Designing a minibinder against a Streptomyces darcynin family protein

The target is a darcynin family protein from Streptomyces: MKYGIFIGYTFTPAWLAKSWEERERFQQEHLAPIFEKYADRLSVQQYDAEAFSASPTDFAFIETEDLRAYYFFIEELRDTALFAEGLARIDVIHVGLADGYRHFAKEVLDADDSR

The starting binder has 94 residues: NEALRRRIHRLRRRLLALEWAIRISEDVLAELEAIAVELIAQAIASGRGTPRFIRNAKAPNDPLYQNIRATLQILKRQYRETERAYRRALAEAA

Folding the sequences together gives this model.
């Protein structure tokens, strides 16, 4: 089963007050290792949304067949200062199933109609 | 009557869709919760305290679980309502 996971999150004024150099250093030291650790099991794309949305200011889209890797990834990120010290907050998480209606049709409707 | 037969067919298809969606939602929740239980057991066995993110798994508004849990309750309510309508429609057709 392949999942698509939407995560809306918002950077707070405490993060935005940091210099570009401070943000880059934080990302390289605390965030990049977590992304690298799960890169073979998660596809992660990030989007700046602040021009279109006050909350969330950003979102990520994750594709994976491995819910365990997703769980560890998001919980490790939530344990960094980014989320634990309120530099960003998670606004919403949506979980979707890739081609879900095709799975339903094959597993349920075709089985029901085959009688 | 043709309208009643079409209604019975739509209700049956909706019950099948709701049952499937409920099963998928329960399976995802069960997997996420099982991972949390496993990590708590590992922390206890190693003599370390429970990691903070595992303790958050029980929070009712934790965004990791919030929408799945809320949606599951809605789906179960919709199933019960649809099941009642389906039984009534079958009784009318008898």
């Amino acid at each position: 089963m392949k999942y698509g996971i939407f995560i809306g999150y918002t950077f707070t004024p405490a993060w935005l007050a940091k210099s570009w150099e401070e943000r880059e250093r934080f990302q390289q030291e605390h965030l990049a290792p977590i992304f690298e650790k799960y890169a073979d099991r998660l596809s992660v794309q990030q989007y700046d949304a602040e021009a279109f949305s006050a909350s969330p200011t950003d979102f990520a889209f994750i594709e994976t067949e491995d819910l365990r890797a997703y769980y560890f990834f998001i919980e490790e990120l939530r344990d960094t200062a980014l989320f634990a010290e309120g530099l960003a907050r998670i606004d919403v998480i949506h979980v979707g199933l890739a081609d879900g209606y095709r799975h339903f049709a094959k597993e349920v409707l075709d089985a029901d109609d085959s009688r | 009557n043709e309208a009643l037969r079409r209604r019975i067919h739509r209700l049956r298809r909706r019950l099948l869709a709701l049952e499937w969606a409920i099963r998928i939602s329960e399976d995802v929740l069960a997997e996420l919760e099982a991972i949390a239980v496993e990590l708590i057991a590992q922390a206890i066995a190693s003599g370390r305290g429970t990691p903070r993110f595992i303790r958050n798994a029980k929070a009712p508004n934790d965004p990791l679980y919030q929408n799945i849990r809320a949606t599951l309750q809605i789906l179960k309510r919709q199933y019960r309502e649809t099941e009642r309508a389906y039984r009534r429609a079958l009784a009318e057709a008898a």

Every structure and binding effect here is computed, and none is measured. The binder's first helix runs across two target patches, one around Phe104 and Val108, the other around Leu67, Arg68, Tyr71 and Phe72. Its second helix meets target Glu75 and Asp79, and its third reaches target Tyr70 and the strand bearing Ile93, His94 and Val95. All substitutions are in the binder, and each variant is built on and compared with the best design so far, the incumbent.

Binder Gln42, in the first helix, has no steady partner, while Leu64, in the third, touches target Tyr70, Tyr71 and Glu75. Is p.Gln42Ile + p.Leu64Met likely to strengthen binding? Yes, the predicted gain is large, and this becomes the incumbent. Ile42 reaches target Phe72, and Met64 settles among target Ile5, Tyr70, Ile93 and Val95. Added hydrophobic contact may outweigh the loss of a salt bridge to target Arg78, though neither substitution can be credited alone.

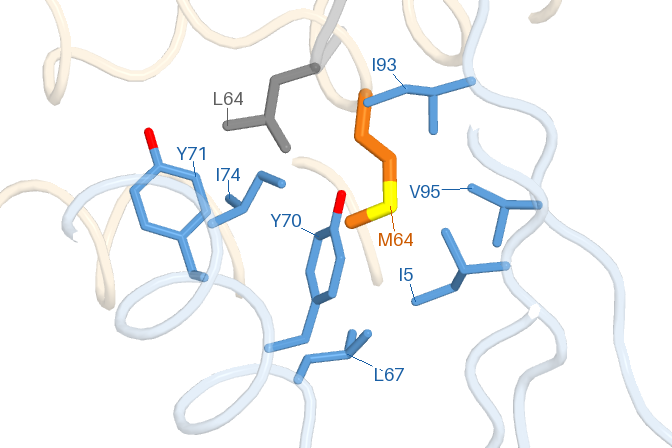
Position 64 in p.Leu64Met, with the old side chain gray, the new one orange, and target residues including Ile5, Tyr70 and Val95 blue. Throughout, dashed lines are the polar contacts of just the one model drawn; the text follows the consensus of the predictions, so the two can differ.

Binder Trp20 lies against target Leu97, Gly100, His103, Phe104 and Val108 and hydrogen bonds to Glu107; binder Asp27 makes no lasting contact. Would we expect p.Trp20Tyr + p.Asp27Glu to bind less well? No, comparable binding is expected, and the incumbent stays. Tyr20 keeps only target Phe104 and Val108, and Glu27 finds no partner. A smaller aromatic ring may cover the essential part of this patch.

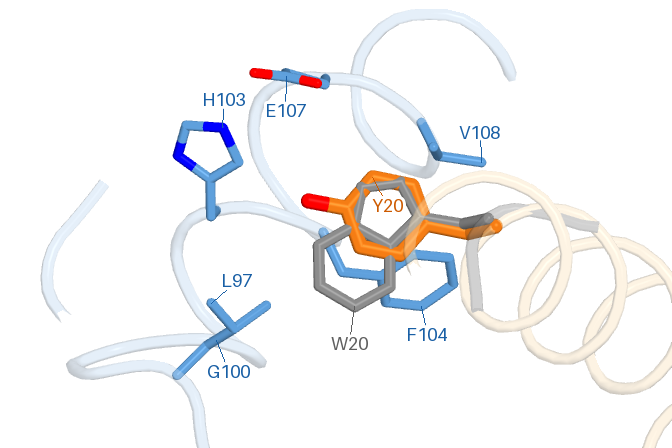
The p.Trp20Tyr substitution beside target Phe104, Glu107 and Val108.

Binder Met64 sits among target Ile5, Tyr70, Ile93 and Val95, and binder Asn67 hydrogen bonds to the backbone of target Ile93. Would p.Met64Leu + p.Asn67Lys tighten the grip? Yes, predicted binding improves, and the new incumbent carries Ile42, Leu64 and Lys67. The restored leucine touches target Tyr70, Ile93 and Val95, while the lysine lies along target Ile93 and His94, hydrogen bonding to the latter. Its long chain may suit the strand by offering both a nonpolar surface and a polar tip.

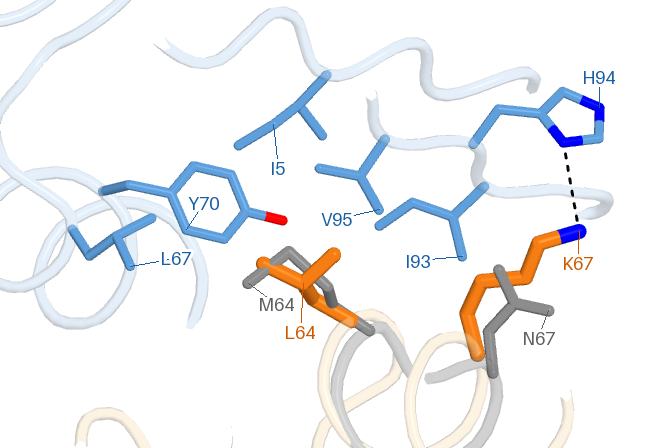
The p.Met64Leu + p.Asn67Lys pair near target Tyr70, Ile93, His94 and Val95.

In the first helix, Ala17 touches target Phe104, and Leu32 touches target Leu67 and Tyr71. Does p.Ala17Leu + p.Leu32Arg reduce binding? Yes, sharply in the prediction, and no reliable bound arrangement emerges. Crowding at 17 or a charge against the nonpolar surface at 32 could be responsible.

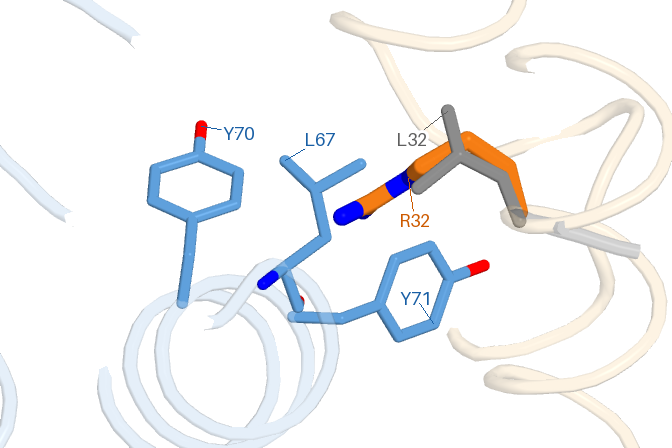
The p.Leu32Arg substitution overlaid on the earlier pose, with target Leu67, Tyr70 and Tyr71.

Binder Ile35 spans target Leu67, Arg68, Tyr71 and Phe72. Asp62, in a binder loop, touches target Tyr71 near the like charge of target Glu75. Is p.Ile35Ala + p.Asp62Asn likely to hurt? No, predicted binding is about the same, so the incumbent stands. Ala35 retains target Arg68 and Tyr71, and Asn62 hydrogen bonds to target Glu75. Relief of repulsion may offset the lost packing, or both effects may be small.

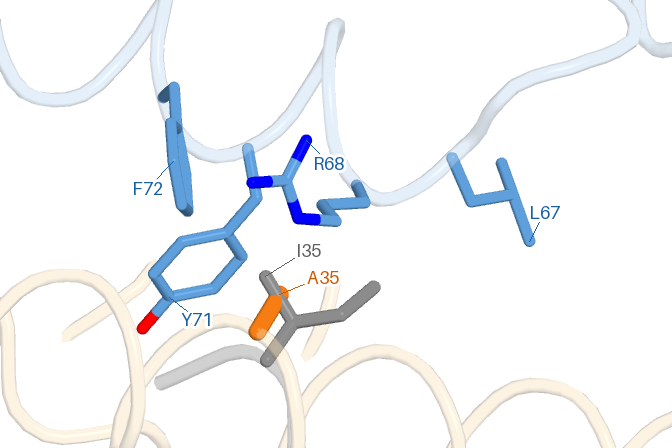
The p.Ile35Ala substitution facing target Leu67, Arg68, Tyr71 and Phe72.

Take binder Asp62 again, beside target Tyr71 and Glu75, together with binder Lys67, on target Ile93 and His94. Does p.Asp62Asn + p.Lys67Arg enhance affinity? No, computed affinity is comparable, and neither substitution is kept. Asn62 again bonds to target Glu75, while Arg67 hydrogen bonds to target His94 and the Ile93 backbone. Either long, basic side chain seems acceptable here.

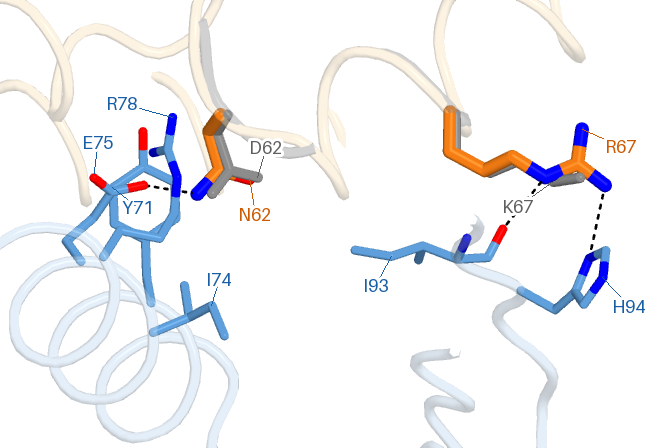
The p.Asp62Asn + p.Lys67Arg pair with target Tyr71, Glu75, Ile93 and His94.

Binder Ile42 rests on target Phe72, and binder Leu64 on target Tyr70, Ile93 and Val95. Is p.Ile42Glu + p.Leu64His likely to strengthen binding? No, it is predicted to weaken it greatly, leaving the binder's placement uncertain. Both substitutions bring polar groups to hydrophobic contacts, where shedding water is probably costly.

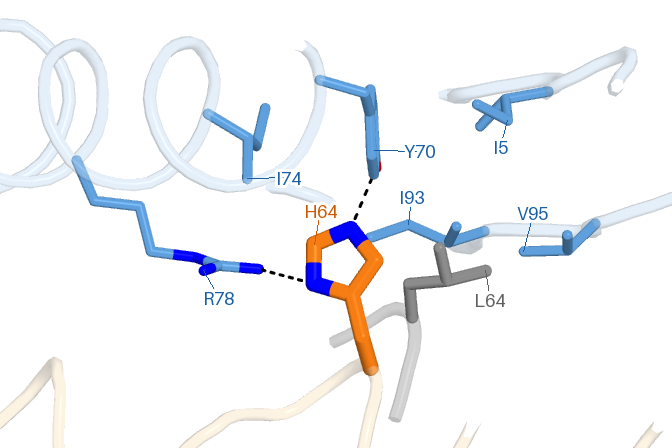
The p.Leu64His substitution among target Tyr70, Ile74, Ile93 and Val95.

Binder Arg13 touches target Leu109 and forms a salt bridge with Asp113, while binder Leu64 occupies the target's Tyr70, Ile93 and Val95 pocket. Should we anticipate weaker binding from p.Arg13Gly + p.Leu64Asp? Yes, much weaker binding is predicted, with no dependable complex. Glycine cannot make the bridge and may loosen the helix, and aspartate would put a charge in oily surroundings.

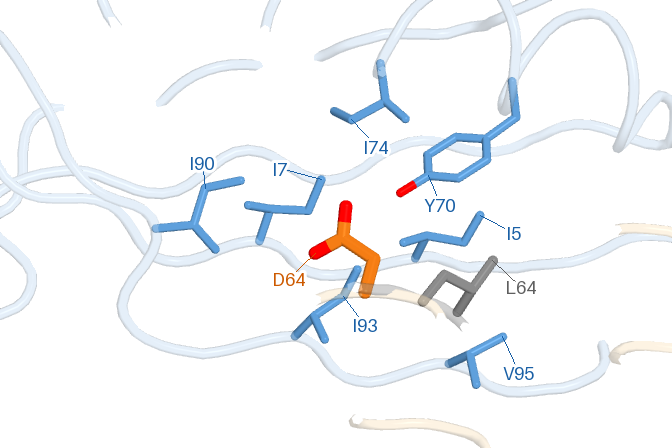
The p.Leu64Asp substitution overlaid on the earlier pose, near target Ile5, Tyr70, Ile93 and Val95.

Binder Ala36 touches target Tyr71, and binder Glu38 lies against target Arg68 and Phe72, pairing with the arginine's charge. Would p.Ala36Glu + p.Glu38Asp improve the grip? No, the modelled grip is far weaker. Glu36 hydrogen bonds to target Tyr71, and Asp38 keeps the salt bridge but loses the packing. The second helix also loses contact with target Glu75, Asp79 and Ala84, suggesting that polar links do not make up for a poorer fit.

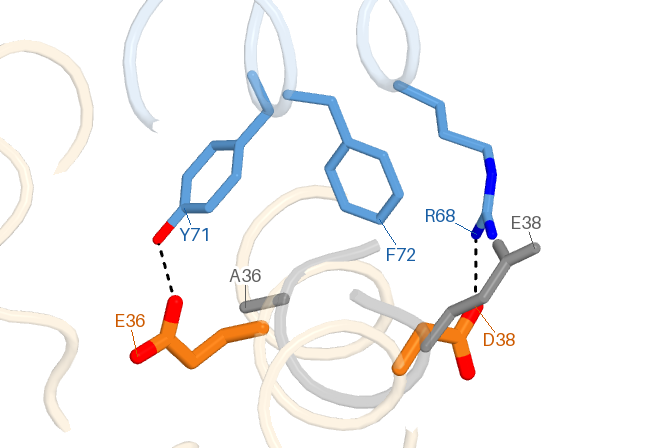
The p.Ala36Glu + p.Glu38Asp pair beside target Arg68, Tyr71 and Phe72.

Binder Ile35 covers target Leu67, Arg68, Tyr71 and Phe72, and Ala57, in the second helix, makes a backbone hydrogen bond to that tyrosine. Does p.Ile35Trp + p.Ala57Asn reduce binding? Yes, the predicted loss is large. Trp35 keeps the same partners, but Asn57 only grazes target Tyr71 and Glu75, and the bond is gone. Extra bulk at either position may shift the helices.

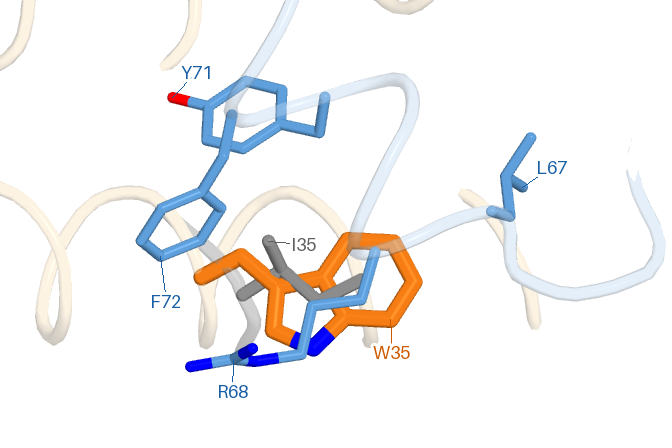
The p.Ile35Trp substitution against target Leu67, Arg68, Tyr71 and Phe72.

Binder Trp20 covers the patch around target Phe104, and binder Glu38 holds target Arg68 and Phe72. Is p.Trp20Val + p.Glu38Tyr likely to harm the interaction? Yes, severe harm is predicted, and the binder finds no convincing position. Valine may be too small to replace an aromatic ring, and tyrosine cannot supply the salt bridge.

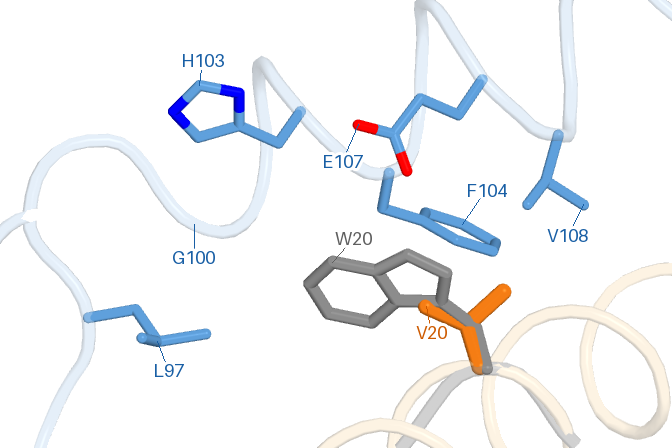
The p.Trp20Val substitution overlaid on the earlier pose, with target His103, Phe104 and Val108.

Binder Glu31 only brushes target Leu67, whereas binder Leu64 nestles against target Tyr70, Ile93 and Val95. Does p.Glu31Thr + p.Leu64Lys raise affinity? No, computed affinity falls steeply, with no trustworthy structure to inspect. Since position 31 is peripheral, burying lysine's charge is the likelier cause.

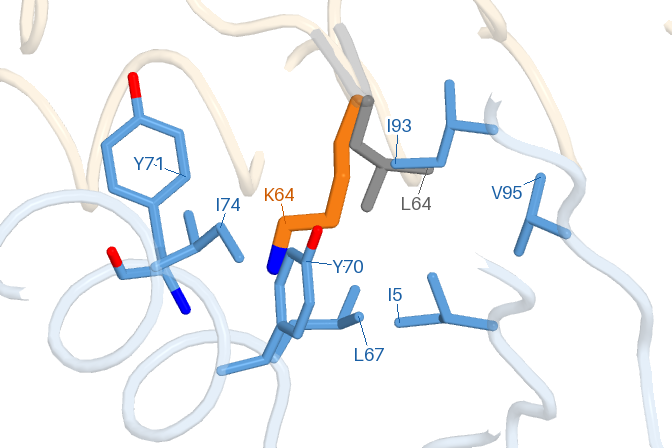
The p.Leu64Lys substitution overlaid on the earlier pose, among target Tyr70, Ile93 and Val95.

Binder Ala17 meets target Phe104, and Asn61, in the binder's loop, makes a backbone hydrogen bond to target Arg78. Is p.Ala17Leu + p.Asn61Asp likely to strengthen binding? No, much weaker binding is predicted. Both contacts survive, so they do not explain the result. Elsewhere, binder Arg13, Leu32 and Glu38 lose links to target Asp113, Tyr71 and Phe72 respectively, perhaps because leucine nudges the first helix.

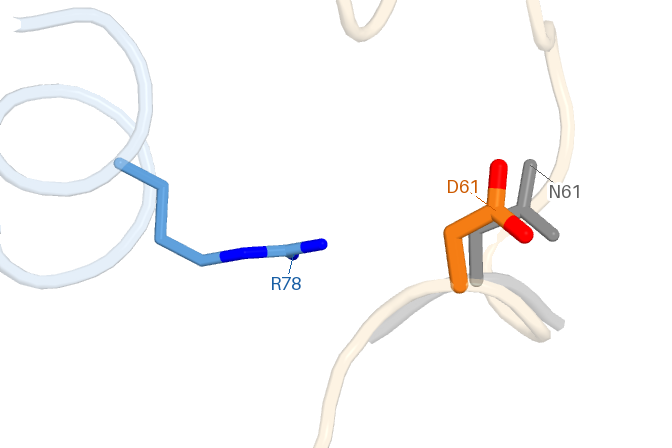
The p.Asn61Asp substitution beside target Arg78.

Binder Ala36 sits against target Tyr71, and binder Leu64 against target Tyr70, Ile93 and Val95. Would we expect p.Ala36Leu + p.Leu64Glu to bind less well? Yes, far poorer binding is expected, and the contacts cannot be assigned with confidence. A charge in the hydrophobic pocket is again suspect, although leucine may also crowd position 36.

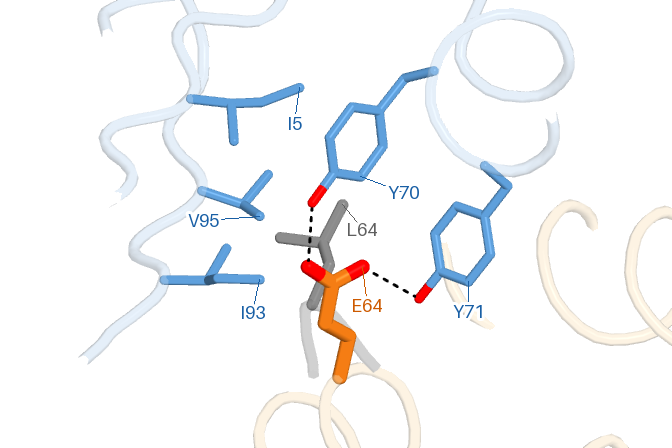
The p.Leu64Glu substitution near target Ile5, Tyr70, Ile93 and Val95.

Binder Leu32 contacts target Leu67 and Tyr71, and binder Glu38 contacts target Arg68 and Phe72. Would p.Leu32Trp + p.Glu38Tyr give a firmer hold? No, the predicted hold is much weaker, with no well-defined binding mode. The large rings may not fit along this target helix, and the charge that pairs with its Arg68 is removed.

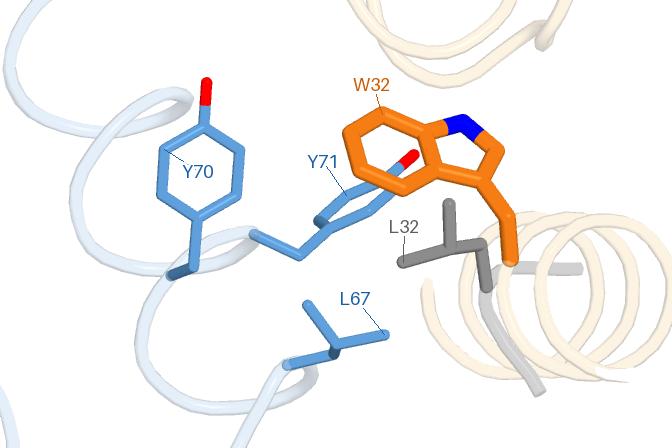
The p.Leu32Trp substitution with target Leu67, Tyr70 and Tyr71.

Return to binder Ile35, on target Leu67, Arg68, Tyr71 and Phe72, and binder Ala57, bonded to that tyrosine. Does p.Ile35Leu + p.Ala57Asn reduce binding? Yes, by a wide predicted margin. Leu35 keeps only target Arg68 and Tyr71, and Asn57 has no stable partner. Alanine at 35 keeps those same contacts in a neutral variant, and both Asn57 variants fare badly, so suspicion falls on position 57, though it is never changed alone.

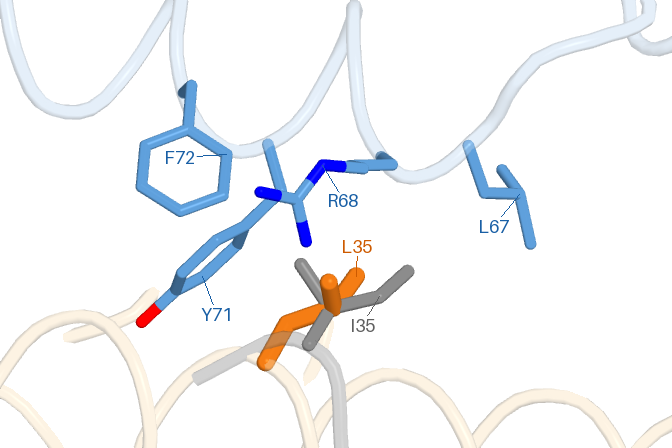
The p.Ile35Leu substitution beside target Leu67, Arg68, Tyr71 and Phe72.

The best design overall is p.Gln42Ile + p.Asn67Lys relative to the start, and it is predicted to bind far better, with a confidently modelled interface: NEALRRRIHRLRRRLLALEWAIRISEDVLAELEAIAVELIAIAIASGRGTPRFIRNAKAPNDPLYQKIRATLQILKRQYRETERAYRRALAEAA

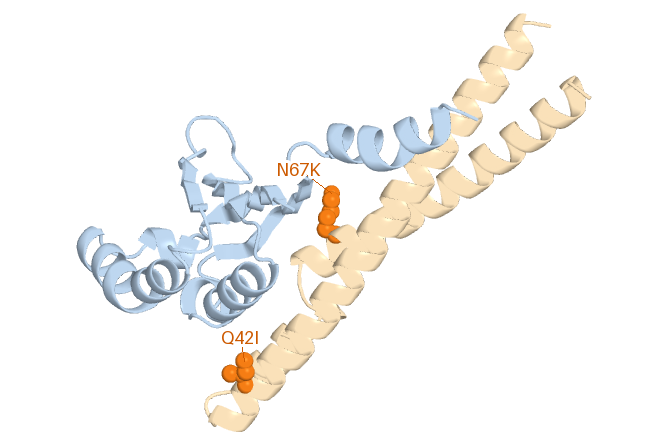
The whole final complex, with the target pale blue, the binder pale orange, and side chains that differ from the start as orange spheres.

What, then, does this target want? Because the substitutions come in pairs, the lessons for single positions are inferences. The predictions favor leucine or methionine at binder position 64, against target Tyr70, Ile93 and Val95, and lysine or arginine at 67, reaching target His94. Along the first helix they favor an aromatic ring at 20 on target Phe104 and Val108, leucine at 32 on target Leu67 and Tyr71, glutamate at 38 beside target Arg68, and isoleucine at 42 on target Phe72.

Binder position 35 appears to accept isoleucine or alanine, and 62 aspartate or asparagine. The predictions argue against polar or charged side chains at 64, against replacing Leu32 or Glu38 with bulkier residues or shortening Glu38, and against enlarging the binder's alanines at 17, 36 and 57, whose small size probably lets the helices lie close to the target.